Interviewer: What surface does the binder cover? The target is a bacterial luciferase-like domain-containing protein: MKFGILLPTREVVISGRSDPGSIYKLGDRAEELGFHSVWVGDSITAKPRLEALTTLAAVGARTRRVRLGTAVFLAALRNPILLAHMTASLDWLTGGRVDLGIGYSRPNDPAQEQEFQMLGLSADKRIKMSEELVQVMRRLWRENDVSHGGAFYRFEHVTLEPKPVQPGGLPIWLASNNVEPGLKRVGRMGDGWLNNITKPDLYRECWEKIRAYASEAGRDPGAIQPGLYLTCAAGGKEALAEGQSFLAQYYNRPYEAVAKAMLCVTGTWDEVIDRIEAYREAGARTVVIRFATRDQIGHLEACAESFAKRGLH

The starting minibinder has 63 residues: EKYTEDELMDELIDLANMMQDTDEDDEEEDEKIQKKLKEIIRRSNKSKDDVLFYISQLQDFFF

Structure prediction before any mutation:
Amino acid sequence: MKFGILLPTREVVISGRSDPGSIYKLGDRAEELGFHSVWVGDSITAKPRLEALTTLAAVGARTRRVRLGTAVFLAALRNPILLAHMTASLDWLTGGRVDLGIGYSRPNDPAQEQEFQMLGLSADKRIKMSEELVQVMRRLWRENDVSHGGAFYRFEHVTLEPKPVQPGGLPIWLASNNVEPGLKRVGRMGDGWLNNITKPDLYRECWEKIRAYASEAGRDPGAIQPGLYLTCAAGGKEALAEGQSFLAQYYNRPYEAVAKAMLCVTGTWDEVIDRIEAYREAGARTVVIRFATRDQIGHLEACAESFAKRGLH
Amino acid sequence: EKYTEDELMDELIDLANMMQDTDEDDEEEDEKIQKKLKEIIRRSNKSKDDVLFYISQLQDFFF
Repeated sequence: MKFGILLPTREVVISGRSDPGSIYKLGDRAEELGFHSVWVGDSITAKPRLEALTTLAAVGARTRRVRLGTAVFLAALRNPILLAHMTASLDWLTGGRVDLGIGYSRPNDPAQEQEFQMLGLSADKRIKMSEELVQVMRRLWRENDVSHGGAFYRFEHVTLEPKPVQPGGLPIWLASNNVEPGLKRVGRMGDGWLNNITKPDLYRECWEKIRAYASEAGRDPGAIQPGLYLTCAAGGKEALAEGQSFLAQYYNRPYEAVAKAMLCVTGTWDEVIDRIEAYREAGARTVVIRFATRDQIGHLEACAESFAKRGLH
Repeated sequence: EKYTEDELMDELIDLANMMQDTDEDDEEEDEKIQKKLKEIIRRSNKSKDDVLFYISQLQDFFF
């Protein structure tokens, strides 16, 4: 089981503190404690935070071994030529440590729709745009003199250098919960799968479908990494209460409603680990852990200690 | 034949997930989405605008 952590790029903005050291300390400490990866979310105006690729570059310059990922990047908000250039450069600078997790926005949320509109884009076909973008980026990472004439992107004779260090390009993780078209997309074109599915048996069912779709598409199902995005707040009674209050305030909803809609585990570290083991039995192999706390370092240290006691790392 | 509160939340979560991974011009998936939306409105006595507002709030949990 590979464990990564989400860096709190939004909380830095919400708190109003200008302290890059809080991000750097987490990245450095996660590597020192033996975490496999660090991850960042993405948003431009809807949920303001540090820009994802810029943050990974800064953390990557300070670290040597941890993988650097997005969970998840809104790729359709970017030009694919510029994004392929930026991601290849980031991969080169970090020695091949970059994972690109891609998600999709929603047209029914005014703030998310406004993100597209501000950039002169339409959210109407964001899924199809993202599918074409993935195909274009993979070509630009692999080939010279690329010409493309698709529904959303058109260009002729583009060569990008450098190429990514990783053979064939960066691993692309696709986001999907229990939605058949999304699971099919992961199977047909994903190198990894990210989700926050709230039940391990449902995770197993979805993972089995992804593997079947991969086989139907002539792909090796073993080439797809089964991931999980897990929010937690753990420790004693005070850490549990703080975590539940944090999430209720963050989403402006009672904690019980939050915990029903997303994978959120609050309790002792043993309870968190038991829940993670249930997902491991269901097929998960990578867990991106989001700490629901204002004491990120403290939770990171307690997490590493508890996982070591249980033999997880 | 109204949904219980728990049933309604489950249906809203399912609809929110379907909408997250579907373009508006995907006719087959949109038909499934519109059918579920109409059923939720009918069995909850909520307006379409209220249902879509709850969907947008639920989508905050998805990233």

Designer: It covers loops and neighbouring helices rich in lysine and arginine, with hydrophobic patches among them. All structures and binding changes here are computed, with no measurement to confirm them.

Interviewer: What comes of the binder edits Asp21Trp and Asp23Met?

Designer: Asp21 hydrogen-bonds to target Ser176, and Asp23 to the backbone of target Arg126, Ile127 and Lys128. The pair is predicted to impair binding, so the start remains the current lead. No reliable pose emerges, but large hydrophobic side chains may suit these polar sites poorly.

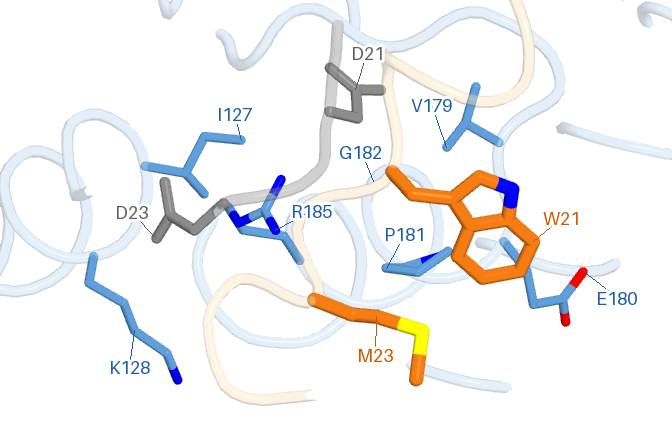
Asp21Trp and Asp23Met near target Lys128 and Val179, with old side chains gray, new ones orange and target residues blue. Each close-up shows one of several predicted models, with close polar atoms joined by dashes; the text counts only contacts that most of the models share.

Interviewer: And Gln20Lys with Phe61Met?

Designer: Gln20 hydrogen-bonds to target Arg106, while Phe61 sits against target Tyr251, Val258 and Met262. These edits are predicted to improve binding, and both are kept. Lys20 leaves Arg106, and Met61 retains the ring's partners. Flexible methionine may fit that patch better, though either edit could be responsible.

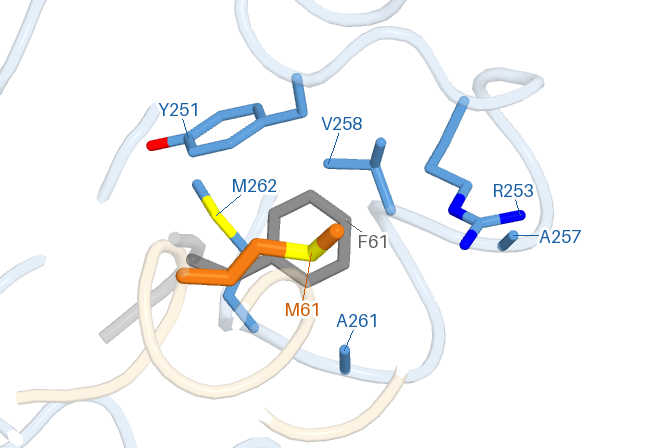
Phe61Met among target Tyr251, Val258 and Met262.

Interviewer: What about Met9Val and Gln59Trp?

Designer: Met9 rests on target Lys260, and Gln59 on target Arg106. Predicted binding hardly moves, so the current lead stands. Val9 nearly loses contact, while Trp59 extends to target Pro107 and Asn108. Loss and gain may cancel.

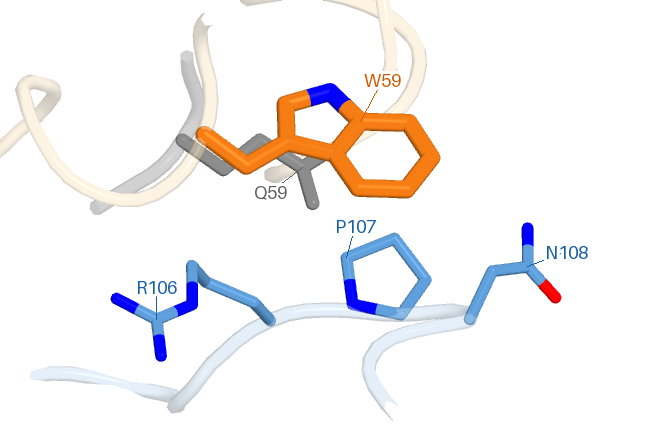
Gln59Trp beside target Arg106, Pro107 and Asn108.

Interviewer: How does Asp23Met fare with Tyr54Trp?

Designer: Asp23 holds the target backbone, and Tyr54 grazes target Arg253. The combination is predicted to impair binding severely and is dropped. Again there is no dependable pose. Suspicion falls on Met23, common to both such designs, but it never appears alone.

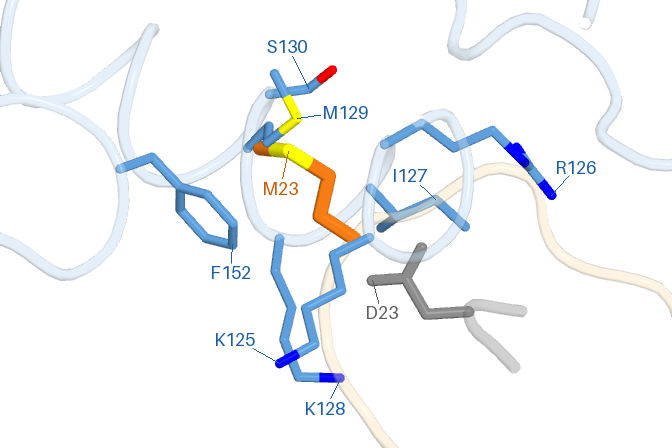
Asp23Met laid onto the earlier design's pose, near target Arg126, Ile127 and Lys128.

Interviewer: Asp6Gly and Lys20Glu?

Designer: Asp6 skims target Lys260, and Lys20 has a backbone hydrogen bond to target Arg126. The prediction is impaired binding, so neither stays. Glu20 keeps that bond and meets target Arg106, but binder Met61 loses target Asn196 and Met262. Glycine may loosen the first helix, or the charge reversal may shift the binder.

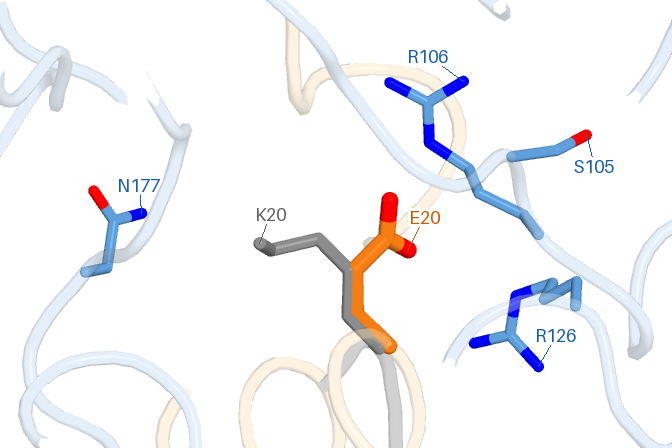
Lys20Glu near target Arg106 and Arg126.

Interviewer: What happens with Asp60Glu and Phe63Glu?

Designer: Asp60 forms a salt bridge with target Lys47, and Phe63 nestles against target Val72, Leu194 and Tyr229. Together the edits are predicted to impair binding and are discarded. Glu60 lies near the like-charged target Asp109, while Glu63 abandons the pocket for a salt bridge with target Arg49. Emptying that largely hydrophobic pocket is the likely cost.

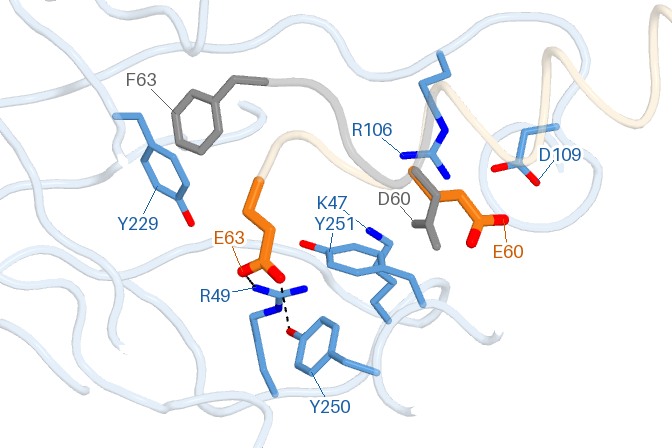
Phe63Glu and Asp60Glu near target Lys47, Arg49 and Tyr229, with the old binder laid onto the new pose.

Interviewer: And Asp60Glu with Asn17His?

Designer: Asp60 has its salt bridge, and Asn17 only brushes target Asn177 and Val179. This pairing is predicted to improve binding and becomes the current lead. His17 settles against Asn177, and Glu60 keeps the bridge while reaching target Arg106. Longer reach may help at either site, and Glu63 now looks like the previous design's problem.

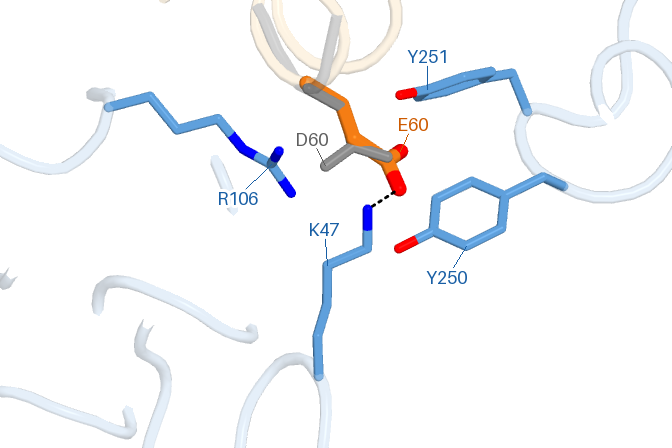
Asp60Glu among target Lys47, Arg106 and Tyr251.

Interviewer: What do Phe62Leu and Phe63Tyr do?

Designer: Phe62 leans on target Ala261, and Phe63 fills its pocket, with a backbone hydrogen bond to target Asn196. Replacing both is predicted to impair binding, so they remain. Leu62 makes little contact, and Tyr63 stays in the pocket without that bond. Its hydroxyl may be awkward to accommodate.

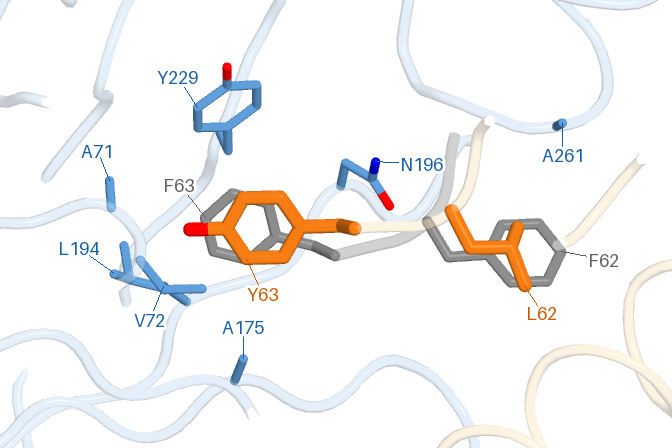
Phe63Tyr and Phe62Leu near target Asn196, Tyr229 and Ala261.

Interviewer: How about Leu58Ile and Phe63Leu?

Designer: Leu58 just reaches target Ala261, and Phe63 sits as before. Binding is predicted to improve, and both edits carry forward. Ile58 remains peripheral, while Leu63 touches a smaller patch, target Leu194, Asn195 and Tyr229. The contacts don't explain the gain.

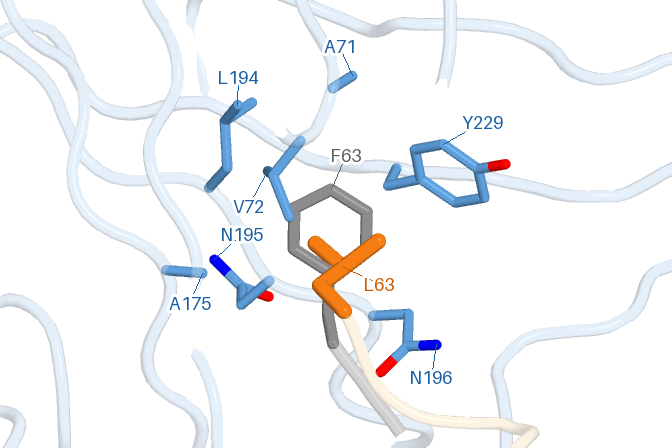
Phe63Leu beside target Leu194, Asn195 and Tyr229.

Interviewer: Ile13Phe with Gln59Phe?

Designer: Ile13 lies against target Lys260 and Ala261, and Gln59 against target Arg106 and Pro107. The two rings are predicted to impair binding sharply and are rejected. They keep the same partners, but binder Asp10 loses its salt bridge to Lys260. Since tryptophan seems tolerated at position 59, crowding by Phe13 is the likelier cause.

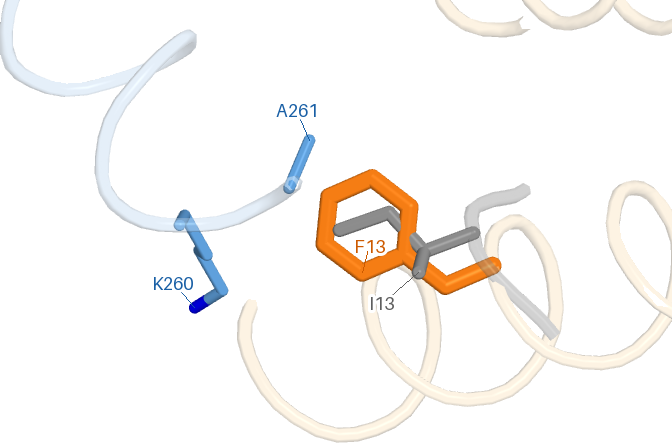
Ile13Phe against target Lys260 and Ala261.

Interviewer: What of Met9Leu and Gln59Leu?

Designer: Met9 contacts target Lys260, and Gln59 the same target loop as before. The leucines are predicted to improve binding and join the current lead. Leu9 adds target Ala257, Leu59 keeps glutamine's partners, and binder Leu52 gains a backbone hydrogen bond to target Asn108. Snugger hydrophobic packing may be the reason.

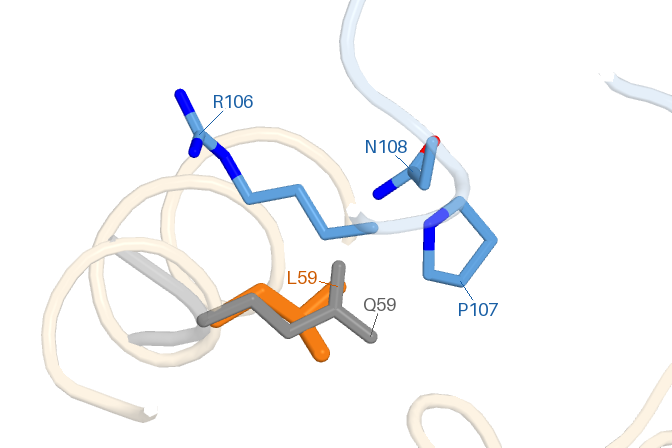
Gln59Leu beside target Arg106, Pro107 and Asn108.

Interviewer: And Asp50Glu with Phe62Leu?

Designer: Asp50 has no lasting target contact, and Phe62 now only skims the surface. Binding is predicted to stay much the same, so neither edit is adopted. The replacements are equally detached, which probably explains it.

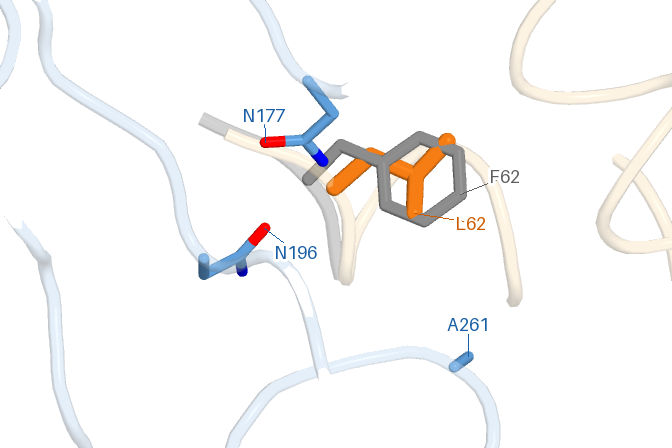
Phe62Leu near target Asn177, Asn196 and Ala261.

Interviewer: What follows from Thr22Ser and Leu59Gln?

Designer: Thr22 makes a backbone hydrogen bond to target Arg126, and Leu59 covers target Arg106 and Pro107. No clear change in binding is predicted, and the current lead holds. Ser22 loses that bond, but binder Asp21 and Asp23 engage target Arg185, perhaps compensating. Gln59 keeps leucine's partners.

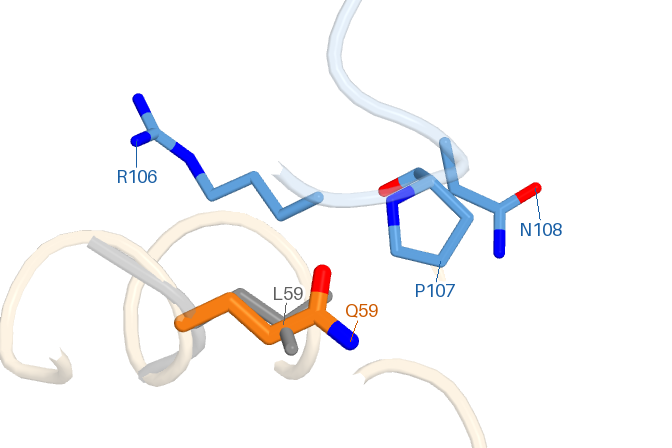
Leu59Gln near target Arg106 and Pro107.

Interviewer: Asp23Pro and Ser56Ala?

Designer: Asp23 grips the target backbone around Ile127, and Ser56 grazes target Asn108. Predicted binding is essentially unchanged, and neither edit is kept. Ala56 stays marginal, Pro23 moves to target Pro181, and binder Glu24 now bonds to the backbone of target Arg126. A neighbour can apparently cover for Asp23.

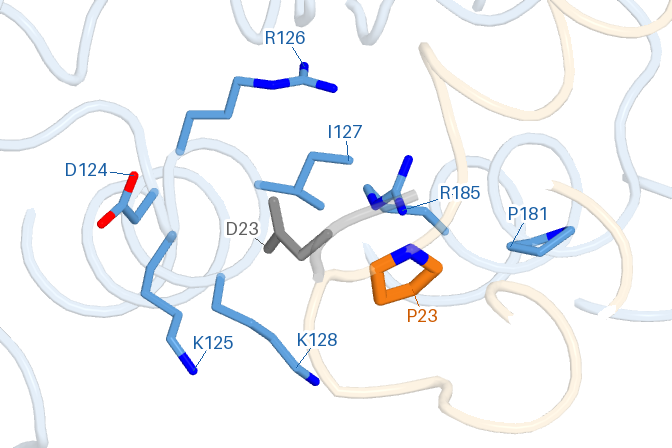
Asp23Pro near target Arg126, Ile127 and Pro181.

Interviewer: How does Leu59Gln do alongside Ile55Val?

Designer: Leu59 sits on its target loop, where Ile55 lightly touches Asn108. This pair is predicted to impair binding and is set aside. Gln59 keeps its partners, but Val55 loses contact, and binder Leu52 and Gln57 lose hydrogen bonds to target Asn108 and Asn252, respectively. With Gln59 tolerated earlier, the shorter Val55 may be unsettling the third helix.

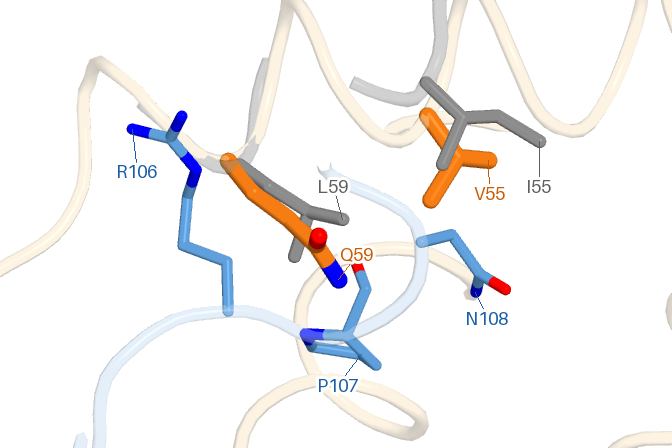
Leu59Gln and Ile55Val near target Arg106, Pro107 and Asn108.

Interviewer: And Asp10Tyr with Gln57Glu?

Designer: Asp10 pairs with target Lys260, and Gln57 hydrogen-bonds to target Asn252 and Arg253. The edits are predicted to impair binding greatly, leaving the current lead in place. Glu57 gains a salt bridge to Arg253, but Tyr10 merely rests on Lys260, and several first-helix contacts vanish. Losing Asp10's charge is a plausible cause, though not isolated.

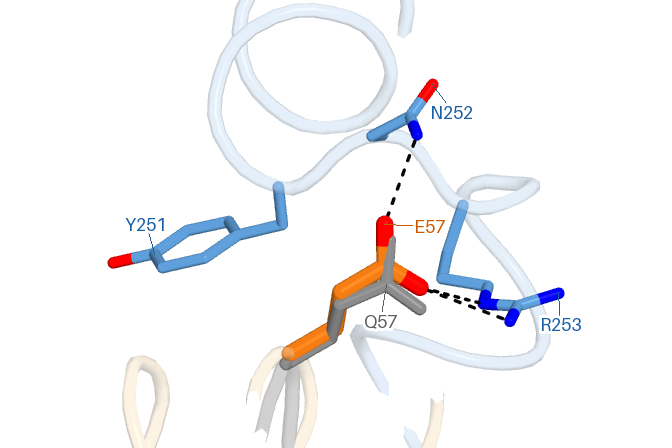
Gln57Glu beside target Tyr251, Asn252 and Arg253.

Interviewer: Which design is best overall?

Designer: The one combining Met9Leu, Asn17His, Gln20Lys, Leu58Ile, Gln59Leu, Asp60Glu, Phe61Met and Phe63Leu, which together are predicted to improve binding greatly over the start. Its sequence is: EKYTEDELLDELIDLAHMMKDTDEDDEEEDEKIQKKLKEIIRRSNKSKDDVLFYISQILEMFL

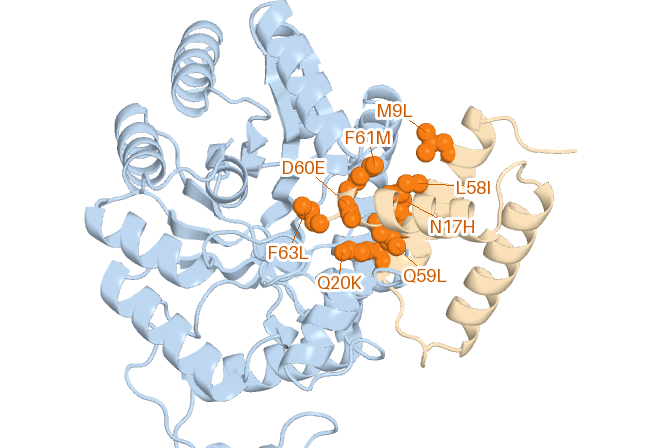
The whole final complex, with the target pale blue, the binder pale orange and side chains that differ from the start as orange spheres.

Interviewer: So what does this target want from a binder?

Designer: The edits come in pairs, so individual preferences are inferred. On the binder's first helix, the predictions favor aliphatic Leu9 and Ile13 with acidic Asp10 around target Lys260, followed by His17 against target Asn177 and lysine at position 20. Small polar residues at binder positions 21 to 23 supply hydrogen bonds to target Ser176 and the backbone around Arg126.

Toward the binder's other end, they favor keeping Ile55 and hydrogen-bonding Gln57, an acid at 60 for target Lys47, and nonaromatic Met61 and Leu63 in the hydrophobic patches. Position 59 appears permissive. They disfavor designs with aromatic rings at 10, 13 or 21, methionine at 23, glycine at 6 paired with glutamate at 20, or a charged or hydroxyl-bearing side chain at 63.